An acidic, loop-rich surface with exposed hydrophobic side chains poses a double problem: a binder must cover the nonpolar groups while replacing the water around nearby charges and backbone. Here that surface belonged to a cysteine-rich CPCC domain-containing protein from Bacillota, and the binder was an antibody Fv. All structures and binding effects were computed, and only experiments could confirm them.

Target: MTRKDECSYPMKCPVCGNWVDFFDICENCGYQNQGVDEDNGLRGPNRMTLTEAKEAYRNGHKIY

Starting design: VH: QVQLKESGPGLVAPSQSLSITCTVSGFSLSKLSVHWVRQPPGKGLEWLGIIQRRDRTYYDSALMSRLSISKDNSKSQVFLKMNSLQSTDTAMYYCASANEKHRFTMQYWGQGTLVTVSA VL: DVLMTQTPLSLPVSLGDQASISCRSSQILAGSEGIDALEWYLQKPGQSPKLLIYKTSTRDSGVPDRFSGSGSGTDFTLKISGVEAEDLGVYYCFQFVKFPPTFGGGTQLEIK

Backbone model:
């Protein structure tokens, strides 16, 4: 589990709530974080949208 | 403490490819993010790209068609490749990284390696 | 892309003066969740750049407290109280709130 003080630019992962660094992959769920603005229904660096990633996480499926 | 050192070709002909190696020591490369930054002589800093954990890469949009960053964790080396060089690619090339708490910030820098593209 | 405009381009000072360097972005740098990915670097003559400030106002380890960063939105400032000879060089701001990360054009701090 990543701690807030391990991050230069800490944010909460929008999928699982774990602390992540900006531009980094969440160690808990694997979602690539670029900030919340790119997730308003648009695909970011992940194969999934944020909505799809949240559903996958809730169902215990891998995030791509 | 993280230490970085660039090694490049020095002189390169136009239209050829550039390859630069950044050797990382003092910390495991598998846990670092490594940036590439260049500086044309007498000019400012220009961010080129980054390679992160799990080999995730991002590049400057103007250069992404010519630029590739890769690494070999077992050799503790990061590689910059740039194709189709022109005289405007003459610059000092740096690699830079953070410690484990500043993963994206460029806290540690190599000394740089000058690449000259002569017409 | 976010354009980072630094002023002045050259800042002549006497030792002991206060120096103020401005960095203005072409877009609001409001970072995700209020996080400011705005940094300041110093490149001394003949040397590699060195990190001074991250998160707009947080000094890196070993950076003297005469350096202070501030700002928000589009306007950011680096202040140096009591400039010393070791402070001379070129100062760059850097943002990675919006992709791609970008440097400012630099401000040269020089004597007189």

Numbering runs sequentially along each chain. Binder residues are marked VH or VL, and unmarked residues are the target's. Each mutant was compared with its parent, the best design up to that point.

## Mutant 1: VH 52, VL 98

The predicted effect of VH glutamine 52 to arginine with VL lysine 98 to histidine was much stronger binding. The starting design had no reliable placement on the target. Now VH Arg52 formed a salt bridge with Asp24 and a hydrogen bond to the Phe23 backbone, while VL His98 lay against Val36 and hydrogen-bonded to Asp37. Both suited an acidic surface, though neither was tested alone. This mutant became the parent.

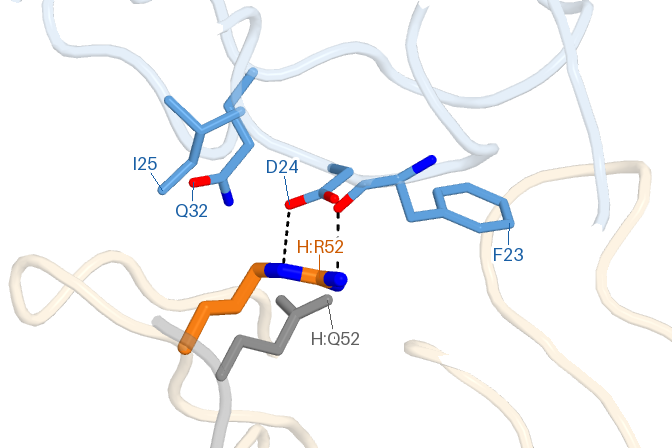
VH glutamine 52 (gray) to arginine (orange), with target Phe23, Asp24, Ile25 and Gln32 in blue. The close-ups each come from a single predicted structure, whose polar contacts are dashed; some don't hold up in repeat predictions, and the text doesn't count them.

## Mutant 2: VH 101, VL 33

With VH lysine 101 to tyrosine and VL glutamate 33 to tyrosine introduced, binding was predicted to weaken. VH Tyr101 lost the lysine's backbone hydrogen bond to Ser8. VL Glu33 had paired with Lys4 and touched Trp19, whereas the uncharged tyrosine met Met11, Gly35 and Val36 in a shifted pose. The parent was kept.

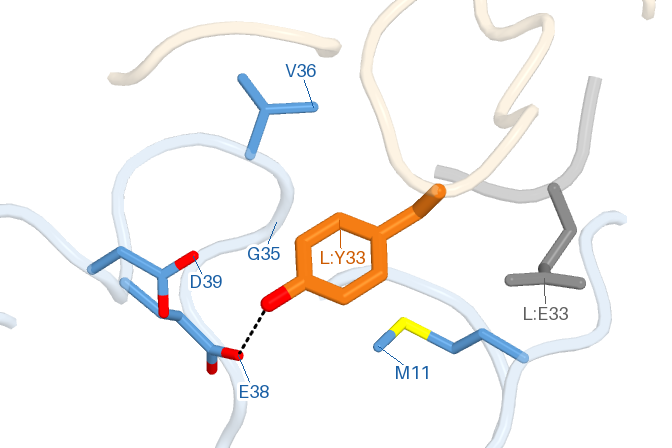
VL glutamate 33 to tyrosine near target Met11, Gly35 and Val36, with the parent superposed on the new pose.

## Mutant 3: VL 55

The VL lysine 55 to methionine mutant was expected to bind more weakly than the parent. Methionine preserved the contacts along Ser8 and Tyr9 but could not donate lysine's hydrogen bond to the Ser8 backbone. VH Arg56 also left Gln32, so the cost may not have been purely local. Lysine stayed.

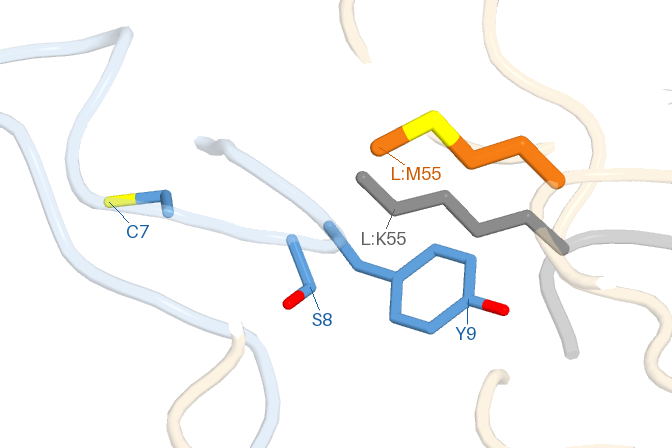
VL lysine 55 to methionine beside target Cys7, Ser8 and Tyr9.

## Mutant 4: VL 96

Changing VL phenylalanine 96 to valine increased predicted affinity. Valine kept Tyr9 and Phe23 but released Phe22, whose backbone gained a hydrogen bond from VH Arg52. The smaller hydrophobe perhaps let the interface settle differently, outweighing the loss of the VH Arg54 salt bridge to Glu27 and the VL Lys55 hydrogen bond to Ser8. Valine was carried forward.

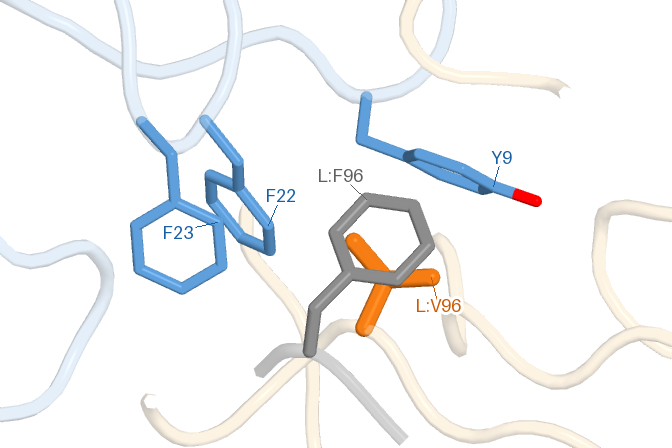
VL phenylalanine 96 to valine among target Tyr9, Phe22 and Phe23.

## Mutant 5: VH 56, VL 33

Next came VH arginine 56 to asparagine with VL glutamate 33 to aspartate. The pair hurt modelled binding. VH Asn56 kept Ile25 and hydrogen-bonded to Asp24 but lost Gln32, while VL Asp33 kept the Lys4 salt bridge but lost Trp19. The shorter side chains apparently sacrificed useful packing, and neither was adopted.

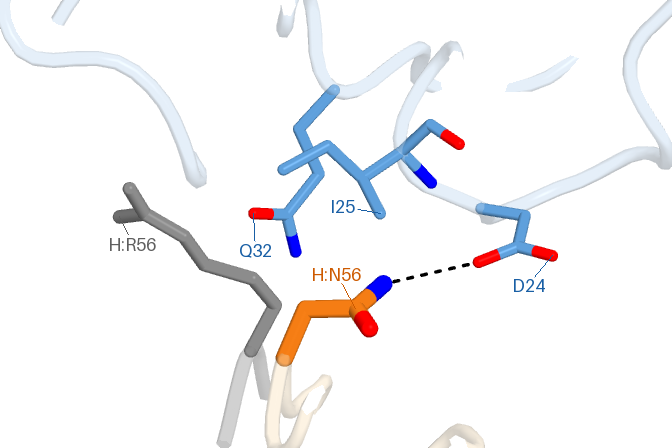
VH arginine 56 to asparagine near target Asp24, Ile25 and Gln32.

## Mutant 6: VH 104, VL 33

The expected effect of VH phenylalanine 104 to leucine with VL glutamate 33 to asparagine was much weaker binding. Leucine retained Phe23 and added Tyr9 and Phe22, but neutral VL Asn33 traded Lys4 and Trp19 for a hydrogen bond to the Pro10 backbone. Hydrogen bonds from VH Thr57 to Gln32 and VH Tyr58 to Asp24 also disappeared. The added packing seemingly could not compensate, and the parent stood.

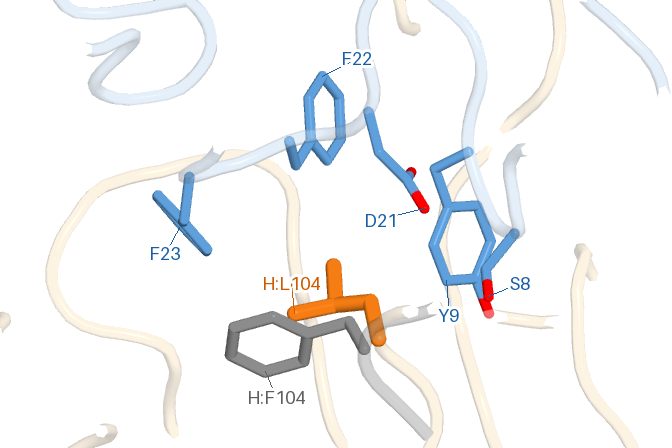
VH phenylalanine 104 to leucine with target Ser8, Tyr9, Phe22 and Phe23.

## Mutant 7: VH 54, VL 54

With VH arginine 54 to isoleucine and VL tyrosine 54 to lysine introduced, binding was predicted to weaken sharply. The arginine had rested on Ile25, which isoleucine only grazed, and the same VH Thr57 and VH Tyr58 hydrogen bonds broke again. VL 54, a framework position, scarcely reached Tyr9 either way, leaving its role unclear. Both substitutions were dropped.

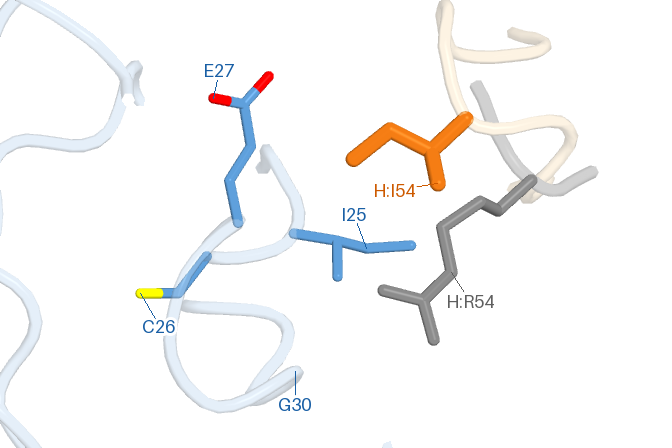
VH arginine 54 to isoleucine near target Ile25 and Glu27.

## Mutant 8: VH 56, VL 39

The mutant combining VH arginine 56 to serine and VL glutamate 39 to methionine was expected to bind far more weakly than the parent. It could not be placed reliably and was discarded. Serine presumably lacked arginine's reach to Ile25 and Gln32, and methionine was a poor substitute for glutamate as a hydrogen-bond partner of Tyr9.

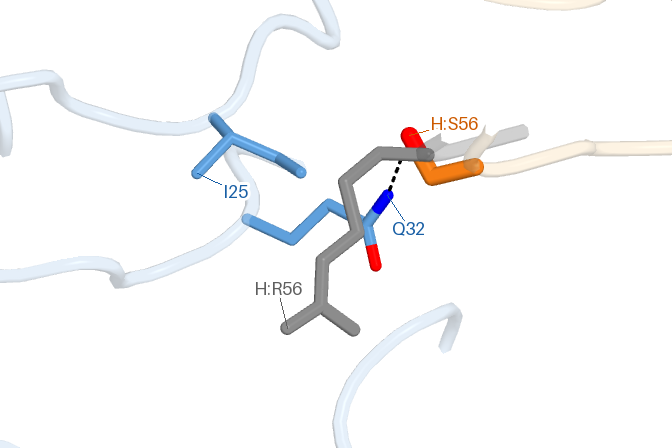
VH arginine 56 to serine with target Ile25 and Gln32.

## Mutant 9: VH 103, VL 33

Changing VH arginine 103 to proline and VL glutamate 33 to aspartate greatly decreased predicted affinity. Proline hardly met Ser8, where arginine had packed, and VL Asp33 lay against Pro10 instead of Lys4 and Trp19. Proline's constrained backbone may also have disturbed CDR-H3. The parent was retained.

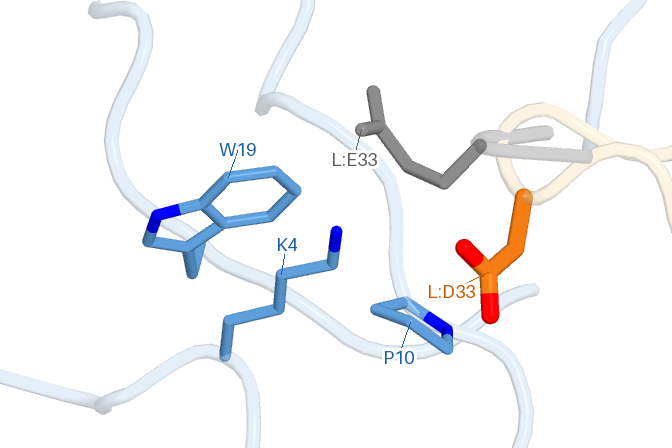
VL glutamate 33 to aspartate with target Lys4, Pro10 and Trp19.

## Mutant 10: VH 102, VL 54

Next came VH histidine 102 to phenylalanine with VL tyrosine 54 to aspartate. The pair helped modelled binding, although its direct contacts did not explain why. Histidine had touched Thr2, Glu6 and Glu27, whereas phenylalanine merely brushed Asp21, and VL 54 still only skimmed Tyr9. The benefit may have been indirect, since VH Arg54 and VH Arg103 gained hydrogen bonds to the backbones of Glu27 and Asp5, respectively. This mutant became the parent.

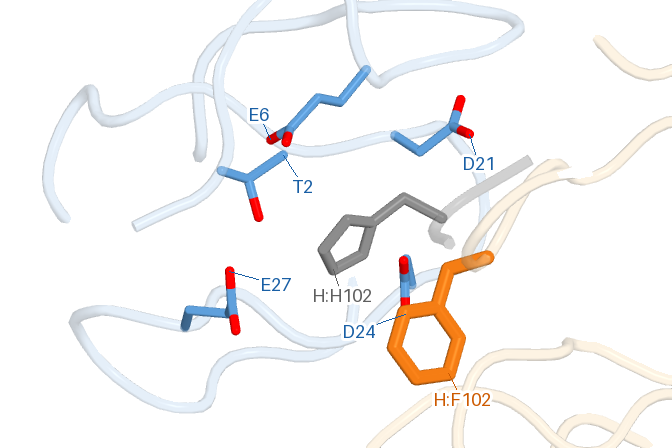
VH histidine 102 to phenylalanine near target Thr2, Glu6, Asp21 and Glu27.

## Mutant 11: VH 32, VH 102

The computed effect of VH leucine 32 to serine with VH phenylalanine 102 to histidine was much weaker binding. VH 32 made no lasting target contact in either form, and histidine, like phenylalanine, only grazed the surface. However, the newly gained hydrogen bonds of VH Arg54 and VH Arg103 vanished, suggesting altered loop positioning. The parent stayed.

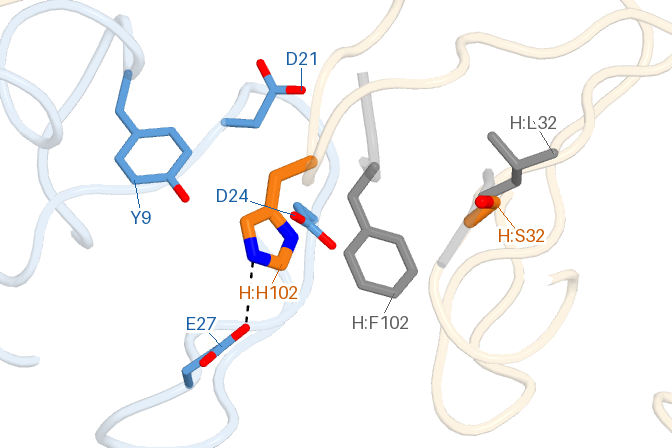
VH phenylalanine 102 to histidine and VH leucine 32 to serine, with target Asp21, Asp24 and Glu27.

## Mutant 12: VH 57, VL 99

With VH threonine 57 to serine and VL phenylalanine 99 to isoleucine introduced, binding was predicted to weaken greatly. No dependable pose emerged, and the mutant was set aside. In the parent, the VH Thr57 backbone bonded to Gln32 and VL Phe99 leaned on Phe23. Losing that aromatic pairing was a plausible cause, but it was not isolated.

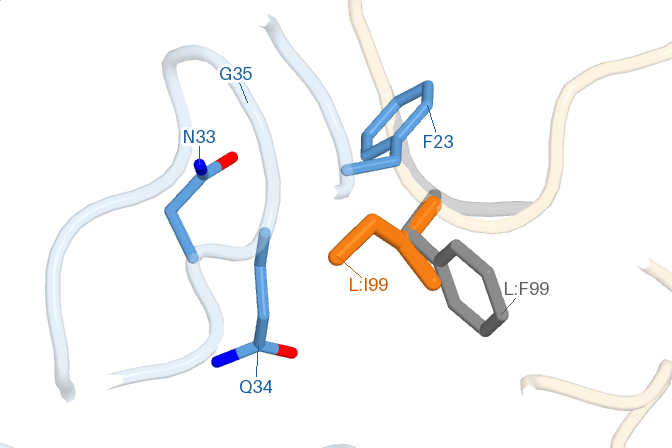
VL phenylalanine 99 to isoleucine near target Phe23, Asn33 and Gln34, superposed on the parent's pose.

## Mutant 13: VH 102

The VH phenylalanine 102 to histidine mutant was expected to bind far more weakly than the parent. Its placement became uncertain, which phenylalanine's faint contact with Asp21 could not explain. This single reversion showed that phenylalanine mattered alongside VL Asp54, although histidine had supported a defined interface in earlier parents. Phenylalanine stayed.

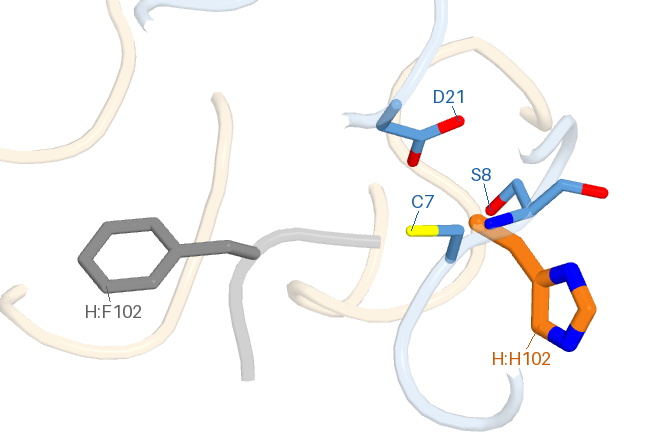
VH phenylalanine 102 to histidine near target Cys7, Ser8 and Asp21, superposed on the parent's pose.

## Mutant 14: VL 96

Changing VL valine 96 to lysine greatly decreased predicted affinity and left no trustworthy pose. Valine, like phenylalanine before it, had packed against Tyr9 and Phe23. A charged amine would probably pay heavily to shed its water in that hydrophobic setting. Valine was kept.

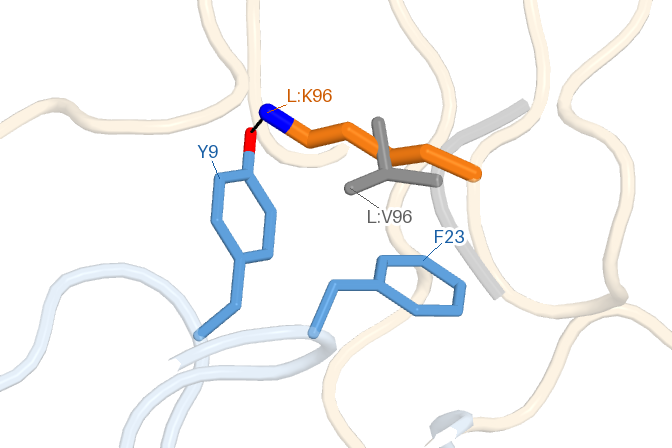
VL valine 96 to lysine beside target Tyr9 and Phe23.

## Mutant 15: VH 52, VH 58

Next came VH arginine 52 to lysine with VH tyrosine 58 to isoleucine. The pair badly hurt modelled binding. Arginine's broad guanidinium group had engaged Asp21, Asp24 and the backbones of Phe22 and Phe23, while lysine held only Asp24 and Phe23. Tyrosine had packed against Phe23, Asp24 and Pro45 and hydrogen-bonded to the Asp24 and Asn33 backbones, while isoleucine touched only Gln32. Either loss could have mattered, and the parent stood.

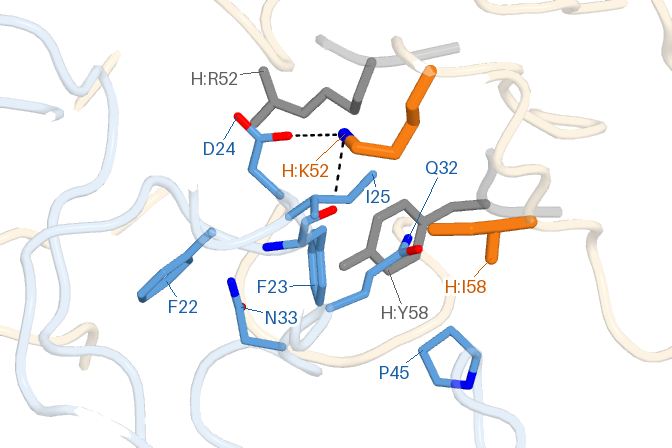
VH arginine 52 to lysine and VH tyrosine 58 to isoleucine, with target Phe22, Phe23, Asp24, Gln32 and Asn33.

## Mutant 16: VH 99, VH 103

The predicted effect of VH asparagine 99 to glycine with VH arginine 103 to tyrosine was much weaker binding. Arginine had bonded to the Asp5 and Cys7 backbones and rested on Glu6, whereas tyrosine met Pro10 in a shifted pose. VH 99 had no persistent target contact, though glycine may have loosened the loop. Neither substitution was kept.

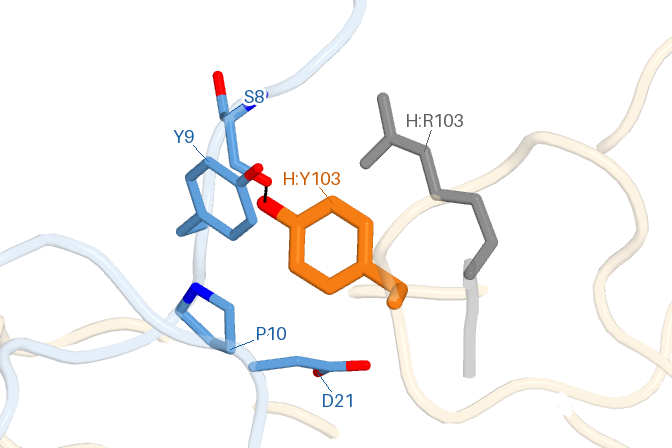
VH arginine 103 to tyrosine near target Ser8, Tyr9 and Pro10, with the parent superposed on the new pose.

## Mutant 17: VH 54, VL 99

With VH arginine 54 to leucine and VL phenylalanine 99 to leucine introduced, binding was predicted to weaken sharply. The leucines still touched Ile25 and Phe23, respectively, but VH 54 lost its hydrogen bond to the Glu27 backbone, and VH Arg53 its salt bridge to Glu27. Packing apparently could not replace this polar network, and the parent remained.

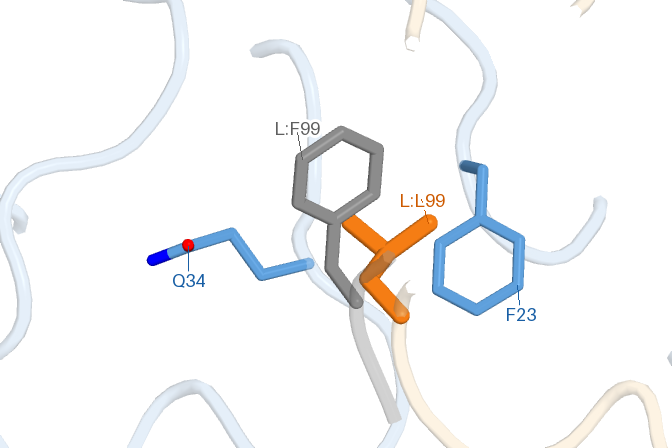
VL phenylalanine 99 to leucine beside target Phe23 and Gln34.

## What the predictions favored

The best design was mutant 10, predicted to bind far better than the start. It carried VH Arg52, VH Phe102, VL Asp54, VL Val96 and VL His98.

Final design: VH: QVQLKESGPGLVAPSQSLSITCTVSGFSLSKLSVHWVRQPPGKGLEWLGIIRRRDRTYYDSALMSRLSISKDNSKSQVFLKMNSLQSTDTAMYYCASANEKFRFTMQYWGQGTLVTVSA VL: DVLMTQTPLSLPVSLGDQASISCRSSQILAGSEGIDALEWYLQKPGQSPKLLIDKTSTRDSGVPDRFSGSGSGTDFTLKISGVEAEDLGVYYCFQVVHFPPTFGGGTQLEIK

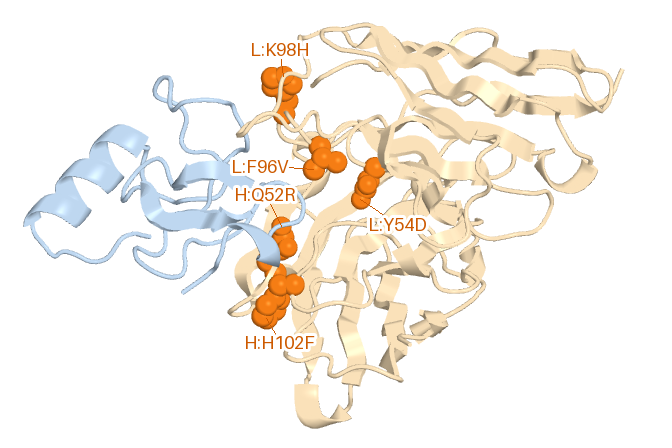
The final complex, with the target pale blue, the binder pale orange and side chains that differ from the start as orange spheres.

Opposite Asp21, Asp24 and Glu27, the predictions favored an arginine-rich CDR-H2. VH Arg52 and VH Arg53 supplied salt bridges, while VH Arg54, VH Arg56 and VH Tyr58 combined packing with hydrogen bonding. In CDR-H3, they favored VH Arg103 against the target's backbone and VH Phe102, despite its minimal contact.

Around Tyr9 and Phe23, they favored a compact hydrophobe at VL 96, with aromatic rings retained at VL 99 and VH 104. The polar partners were VL Glu33 for Lys4, VL Glu39 for Tyr9 and VL His98 for Asp37, and lysine was preferred to methionine at VL 55.

Only VL 55, VL 96 and VH 102 were tested singly, so the other preferences are less certain. The predictions argued against lysine at VL 96, restoring histidine at VH 102, shortening or neutralizing VL Glu33, and replacing the interface arginines, even where the replacement still packed against the target.